The target is a DUF3343 domain-containing protein from Clostridia, a family named for a domain of unknown function; the sequence shown may be one domain of a longer protein.
Target sequence: MIQKIPRYLLTFHSTSGAIAVERFCKKHKIPGRLIPVPREISASCGLSWAVEAEQEKCLTQVELEFEDEIEGKWLLDI

The site combines a helical stretch (Glu56 to Asp68) rich in acidic side chains, strand residues (Tyr8 and Glu71 to Leu75), and loop residues His13 and Ile70. It therefore offers negative charge beside greasy and aromatic surface. The binder is a nanobody, which reaches the site through its three CDR loops and some framework residues. Numbering runs sequentially along each chain.
Starting binder, the first working design: DVQLVESGGGVVQPGGSLRLSCVASGYTISDYFHGWYRQAPGKEREKVAHIATDGGTQYADSAKGRFTISRDESKNTVYLQMNSLRPEDTAAYYCRARNLFLRRRYWGQGTLVTVSS

Predicted complex (target, then binder):
Amino acid sequence: MIQKIPRYLLTFHSTSGAIAVERFCKKHKIPGRLIPVPREISASCGLSWAVEAEQEKCLTQVELEFEDEIEGKWLLDI
Amino acid sequence: DVQLVESGGGVVQPGGSLRLSCVASGYTISDYFHGWYRQAPGKEREKVAHIATDGGTQYADSAKGRFTISRDESKNTVYLQMNSLRPEDTAAYYCRARNLFLRRRYWGQGTLVTVSS
Repeated sequence: MIQKIPRYLLTFHSTSGAIAVERFCKKHKIPGRLIPVPREISASCGLSWAVEAEQEKCLTQVELEFEDEIEGKWLLDI
Repeated sequence: DVQLVESGGGVVQPGGSLRLSCVASGYTISDYFHGWYRQAPGKEREKVAHIATDGGTQYADSAKGRFTISRDESKNTVYLQMNSLRPEDTAAYYCRARNLFLRRRYWGQGTLVTVSS
């Protein structure tokens, strides 16, 4: 009975990129969390940064700062 | 076919200004992140400025307060306004476009900026 909601996910080339994003978001109080990459996605590392879709604007700073670490972006109901 | 063409480079005295242009074809610029990068002889390419799809911007510390990235969607063009130029700004300047959803990345050919007296 867990309700899935739309979320944006960032995936990364490496685990170190994912961890760096988490540290950055914690420092700057940016919403989101690390989750295991959903099985619907094929990615180079097993961690993703997830945020609810209505909070997508909070990702702009992350995307600008970590452009080289980010492998891709997805929108999924999870 | 995606193409990025930079222009506006040249020779300028210290304290001067230049405006670089990056004309894009083959895509709509509001769908892509854009950045300006530069590479001086013997150095690695470094980020100067970025602009996100929603218009948010970020600057390298060396550029803050002097450079402004902007875009004009009607001309499908991204700009870098460079003010208060210094000899250390001498480099080849490159435009980059990226779409994170499509996982696509493109570079222009570069435009040379020389700051010298």

Every structure and every effect on binding described here is computed, taken from a structure prediction model's scoring of the interface; nothing is measured.

What happens with R96Q + F101L + R105Y, all in CDR3? In the working design, binder Arg96 forms salt bridges with target Glu67 and Asp68, Phe101 lies against Tyr8, Lys73 and Trp74, and Arg105 only grazes Glu67.
Result: The modelled interaction gets much weaker, and the working design stays as it was. No reliable placement emerges, so there are no new contacts to read. Losing two positive charges beside acidic residues may contribute, but the three replacements are not separated.

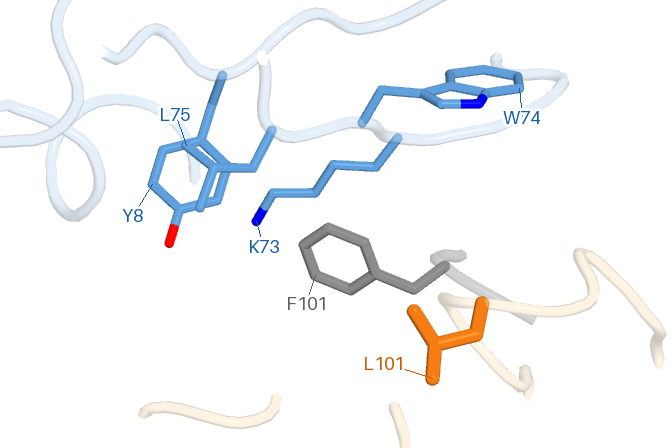
F101L near target Tyr8, Lys73, Trp74 and Leu75, with the variant laid onto the earlier pose; the old side chain is gray, the new one orange and the target's residues blue. Throughout, dashed lines are the polar contacts of just the one model drawn; the text counts only contacts that most of the models share.

What does I51L + R98Q + L100V + R103Y do? Ile51, in CDR2, brushes Leu64. The others are in CDR3: Arg98 hydrogen-bonds to the backbone of Glu67 and Ile70 and forms a salt bridge with Glu67; Leu100 rests on Glu63 and Ile70 and shares a backbone-backbone hydrogen bond with Lys73; Arg103 covers Gly72 and Trp74.
Result: Much weaker again, by prediction, so the working design is kept. The model finds no dependable pose. Valine is smaller than leucine and may fill less space by Ile70, though any of the four could be responsible.

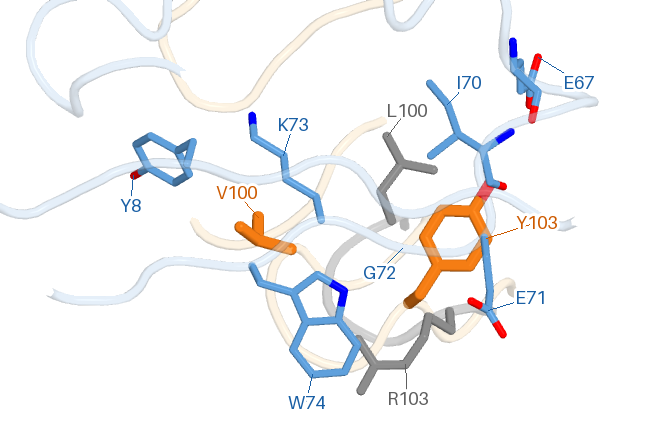
R103Y and L100V among target residues Glu67, Ile70, Glu71, Gly72, Lys73, Trp74 and Tyr8.

How does A52P + D54E + R98Q + L100Y fare? In CDR2, Ala52 touches Leu64, and Asp54 contacts and hydrogen-bonds to Thr60. Arg98 and Leu100 play the CDR3 roles just described.
Result: The modelled interaction weakens greatly, and nothing is carried forward. With no trustworthy pose, the contacts cannot explain why. Tyrosine does bring a polar hydroxyl to a position that rests partly on greasy Ile70, but that is only one candidate among four.

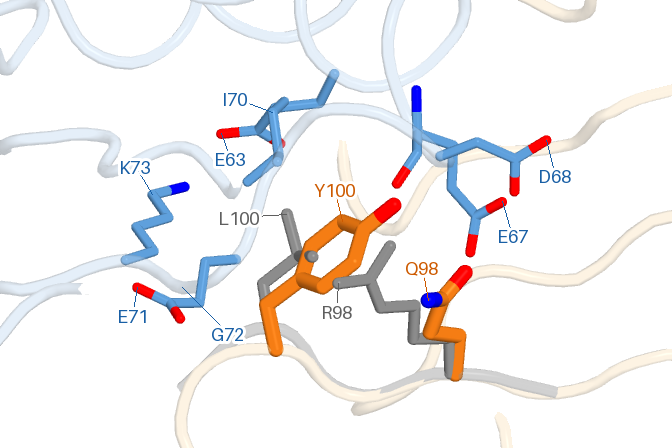
L100Y and R98Q near target Glu63, Glu67, Ile70 and Lys73, with the variant laid onto the earlier pose.

What follows from D54N + T57S + R103E? Asp54 holds Thr60, Thr57 (also CDR2) brushes Leu64, and Arg103 covers Gly72 and Trp74.
Result: A large predicted loss; the working design is unchanged. The variant has no settled placement. R103E swaps a positive charge for a negative one on an acidic target, a plausible source of trouble, but this variant does not isolate it.

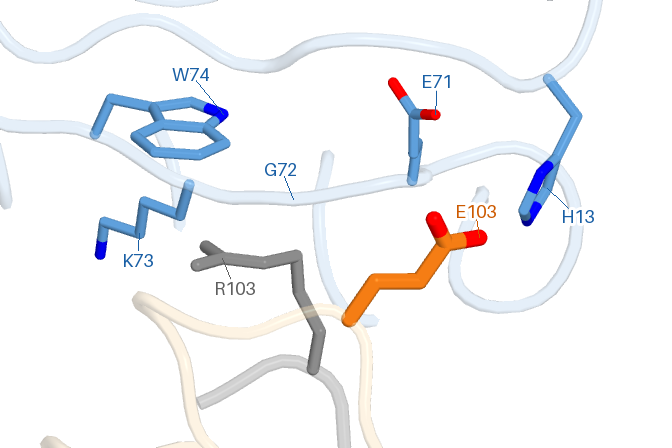
R103E near target His13, Glu71, Gly72, Lys73 and Trp74.

And I51W + Q58N + R96Y? Ile51 brushes Leu64; Gln58, also in CDR2, lies on Leu64 and hydrogen-bonds to Glu65; Arg96 bridges to Glu67 and Asp68.
Result: Here too the modelled interaction gets much weaker, and the working design stands. No firm pose is available. R96Y gives up a positive charge facing two acids, which may matter, but its share cannot be told from that of the other two.

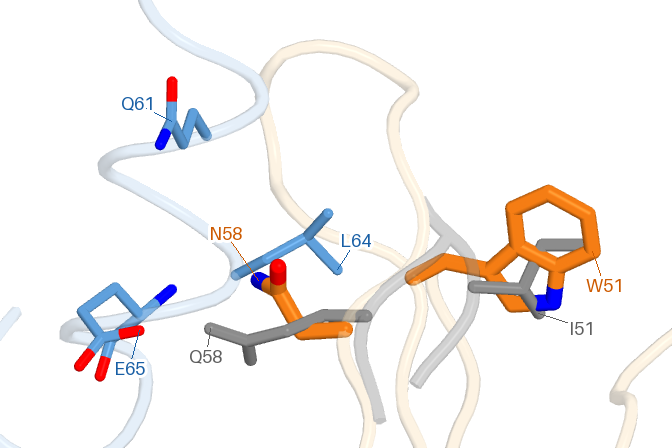
Q58N and I51W near target Gln61, Leu64 and Glu65, with the variant laid onto the earlier pose.

What does R103E do on its own? Arg103 still covers Gly72 and Trp74.
Result: Much weaker in the model, so Arg103 stays. The pose is again unreliable, but this time one replacement accounts for the whole drop. The likely reason is charge: glutamate is poorly suited to a surface already crowded with acids.

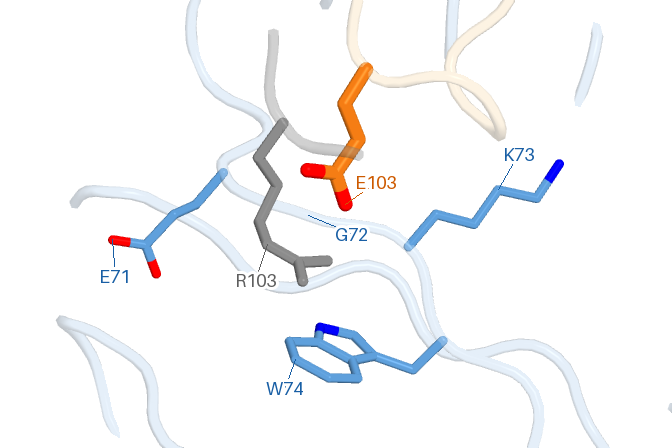
R103E alone, near target Glu71, Gly72, Lys73 and Trp74.

Can the site accept D54Y + R96Y + R98K + L100P? Asp54 holds Thr60, Arg96 and Arg98 both form salt bridges with Glu67, and Leu100 rests on Glu63 and Ile70 while its backbone bonds with that of Lys73.
Result: The prediction is a much weaker interaction, with no clear placement, and the working design remains. Proline is rigid and may disturb the loop at position 100, but four changes at once leave the cause open.

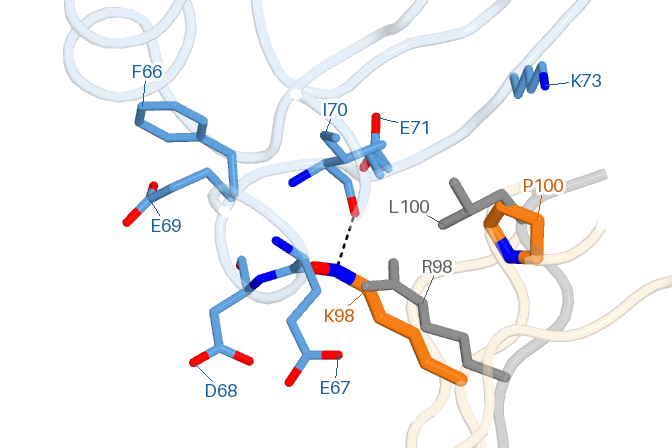
R98K and L100P near target Glu67, Asp68, Ile70, Glu71 and Lys73.

What if Phe101, which lies against Tyr8, Lys73 and Trp74, becomes arginine: F101R?
Result: The modelled interaction stays about the same, so the working design is not replaced. Arg101 still covers Tyr8 and Lys73 but loses Trp74. Its long side chain probably preserves enough contact to offset the missing ring.

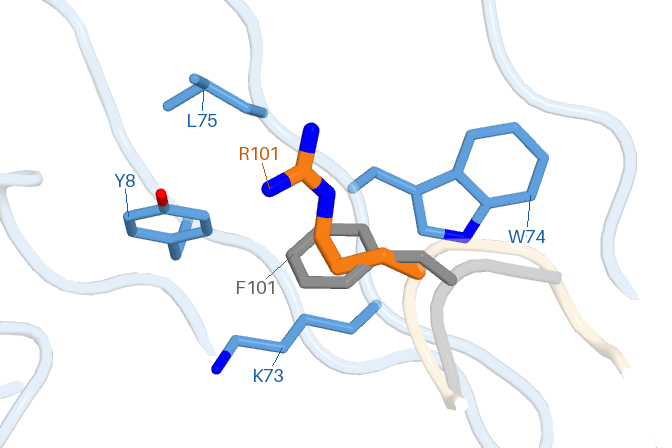
F101R near target Tyr8, Lys73, Trp74 and Leu75.

And if the same Phe101 becomes aspartate: F101D?
Result: Now the modelled interaction gets much weaker, and Phe101 is kept. No dependable pose appears. Aspartate is short as well as charged, so it probably cannot cover the surface that phenylalanine or arginine can, even with Lys73 nearby.

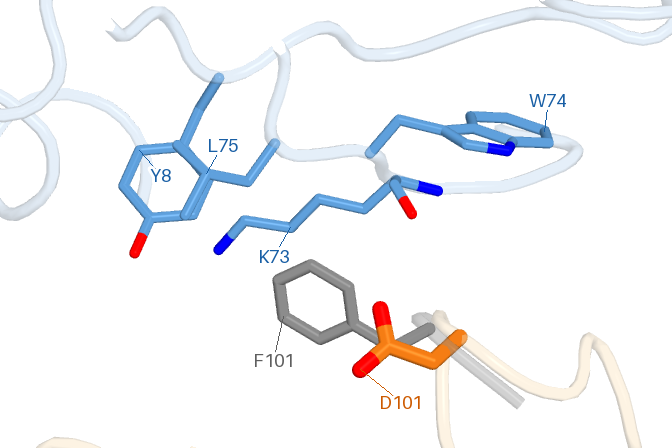
F101D near target Tyr8, Lys73, Trp74 and Leu75, with the variant laid onto the earlier pose.

What does Q58R change in CDR2, where Gln58 lies on Leu64 and hydrogen-bonds to Glu65?
Result: The modelled interaction gets much stronger, and Arg58 joins the working design. It keeps Leu64 and forms a salt bridge with Glu65; opposite charges are the likely gain. Nearby, Lys47 in the framework now bridges to Glu67 and Asp68, while Tyr37 loses its hydrogen bond to Glu67.

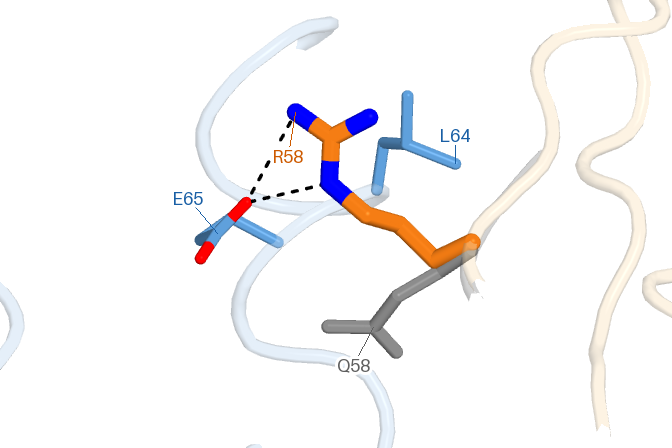
Q58R beside target Leu64 and Glu65, with the old binder laid onto the new pose.

How does F33L behave in this design? Phe33, in CDR1, now lies against Glu63 and Glu67.
Result: Weaker, by prediction, so Phe33 stays. Leu33 makes only light contact with Glu63, Leu64 and Glu67. Asp54 and Ala52 regain Thr60 and Leu64, but Lys47 loses its bridge to Glu67. The smaller side chain probably covers too little here.

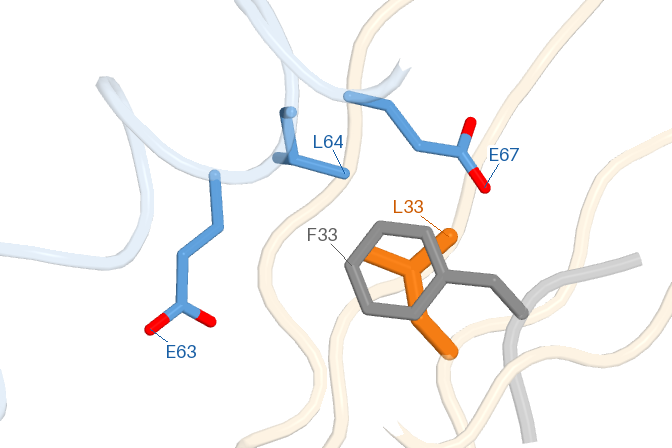
F33L near target Glu63, Leu64 and Glu67.

What about H50S? His50, in CDR2, touches Leu64 and Glu67 and hydrogen-bonds to the backbone of Leu64.
Result: The modelled interaction gets weaker, and His50 is retained. Ser50 has only slight contact with the same two residues, probably because it is so small. Salt bridges from Lys47 to Asp68 and from Arg98 to Glu67 also disappear.

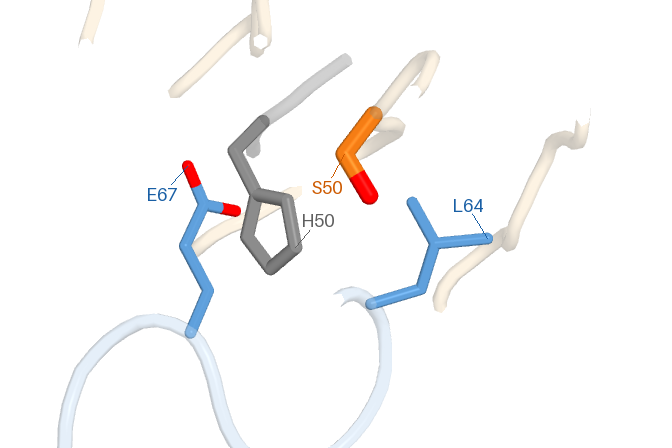
H50S near target Leu64 and Glu67.

What comes of T28S + R98T + L100F? Thr28, in CDR1, has no steady target contact. Arg98 bridges to Glu67 and hydrogen-bonds to the backbone of Glu67, Ile70 and Glu71. Leu100 rests on Glu63 and Ile70.
Result: A stronger modelled interaction; all three replacements enter the working design. Phe100 now reaches Glu63, Glu67, Ile70 and Lys73 and keeps the backbone bond to Lys73. Thr98 still hydrogen-bonds to Glu67. The larger greasy ring may outweigh the lost charge, though the trio is not separated.

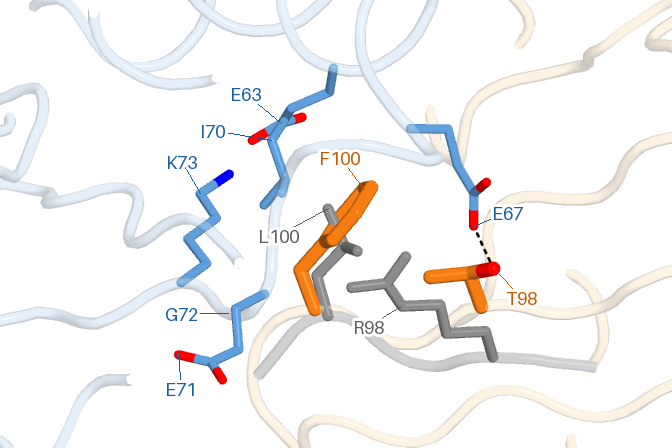
L100F and R98T near target Glu63, Glu67, Ile70, Glu71 and Lys73.

Does F33L behave differently in this new setting, where Phe33 lies against Glu63 and Leu64?
Result: It does: the modelled interaction gets stronger, and Leu33 is carried forward. Leu33 now has firm contact with Glu63, Leu64 and Glu67, although Lys47 loses its bridge to Asp68. The same replacement weakened an earlier design, so its value seems to depend on the surrounding side chains.

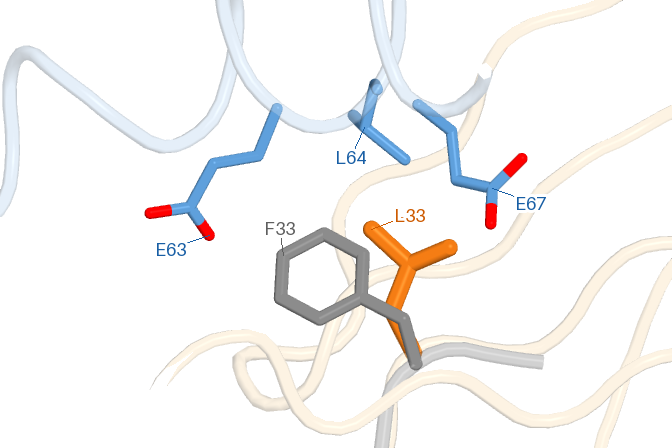
F33L near target Glu63, Leu64 and Glu67.

What does L33Y + H50M + F101W + R103Q do? Leu33 covers Glu63, Leu64 and Glu67; His50 touches Glu67; Phe101 lies on Tyr8, Lys73 and Trp74; Arg103 covers Gly72 and Trp74.
Result: The modelled interaction strengthens, and all four are kept. Tyr33 hydrogen-bonds to Glu63, Met50 holds Glu67, Trp101 adds Leu75, and Gln103 shifts to Glu71 and Gly72. Tryptophan's broader aromatic surface is a likely help, but the credit is shared.

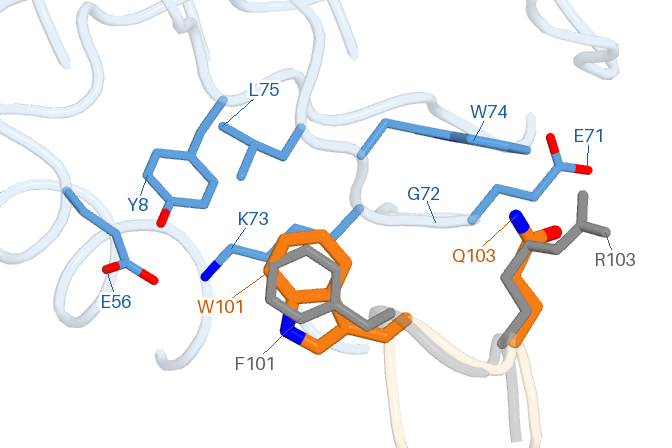
F101W and R103Q near target Tyr8, Glu71, Gly72, Lys73, Trp74 and Leu75.

And Y33P + D54S + F100Y? Tyr33 contacts Glu63 and Leu64, Asp54 now only skims Thr60, and Phe100 covers Glu63, Glu67 and Ile70.
Result: Much weaker in the model, without a reliable pose, so the working design stands. Y33P removes both the ring and the hydroxyl that bonds to Glu63, a plausible loss, but the three are not tested apart.

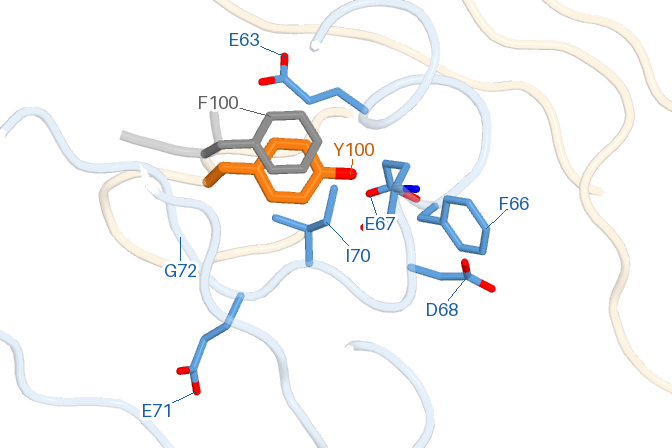
F100Y near target Glu63, Glu67, Asp68 and Ile70, with the variant laid onto the earlier pose.

The best design overall is therefore the one carrying T28S + L33Y + H50M + Q58R + R98T + L100F + F101W + R103Q, where Leu33 itself replaced the original Phe33. Its modelled interaction is much stronger than the starting design's.
Final binder: DVQLVESGGGVVQPGGSLRLSCVASGYSISDYYHGWYRQAPGKEREKVAMIATDGGTRYADSAKGRFTISRDESKNTVYLQMNSLRPEDTAAYYCRATNFWLQRRYWGQGTLVTVSS

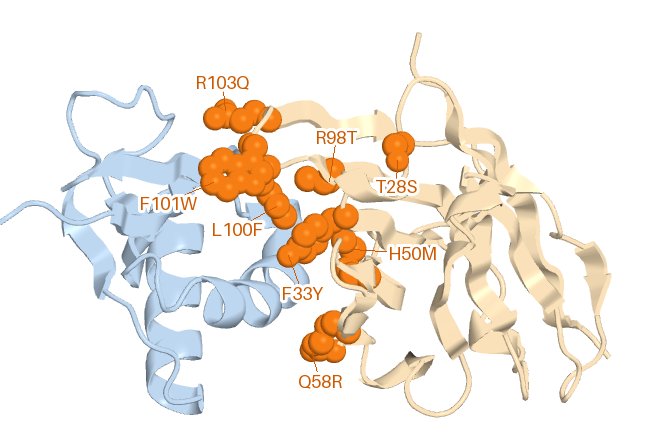
The whole final complex, with the target pale blue, the binder pale orange and the side chains that differ from the start shown as orange spheres.

What does this target want from a binder? The predictions favor positive charge facing its acidic helix. Arg58, tested alone, is the clearest case, pairing with Glu65. Arg96 and Lys47 also bridge to acids in the final model, but Lys47 is never varied and Arg96 is replaced only within losing groups. Along Ile70 and the strands, large greasy or aromatic side chains look best: Phe100 and Trp101 both arrive in winning groups, while valine, tyrosine and proline at 100 appear only in losing ones. Position 101 tolerates arginine but not aspartate. Position 103 accepts arginine or, in company, glutamine, whereas glutamate alone is costly. Position 50 needs more bulk than serine; methionine serves in a winning group. Position 33 depends on context, with tyrosine present in the best design. Position 98 does not strictly need its arginine, since threonine works alongside Phe100. Above all, the predictions advise against adding negative charge at 101 or 103, and against assuming that a replacement judged in one design will behave the same way in another.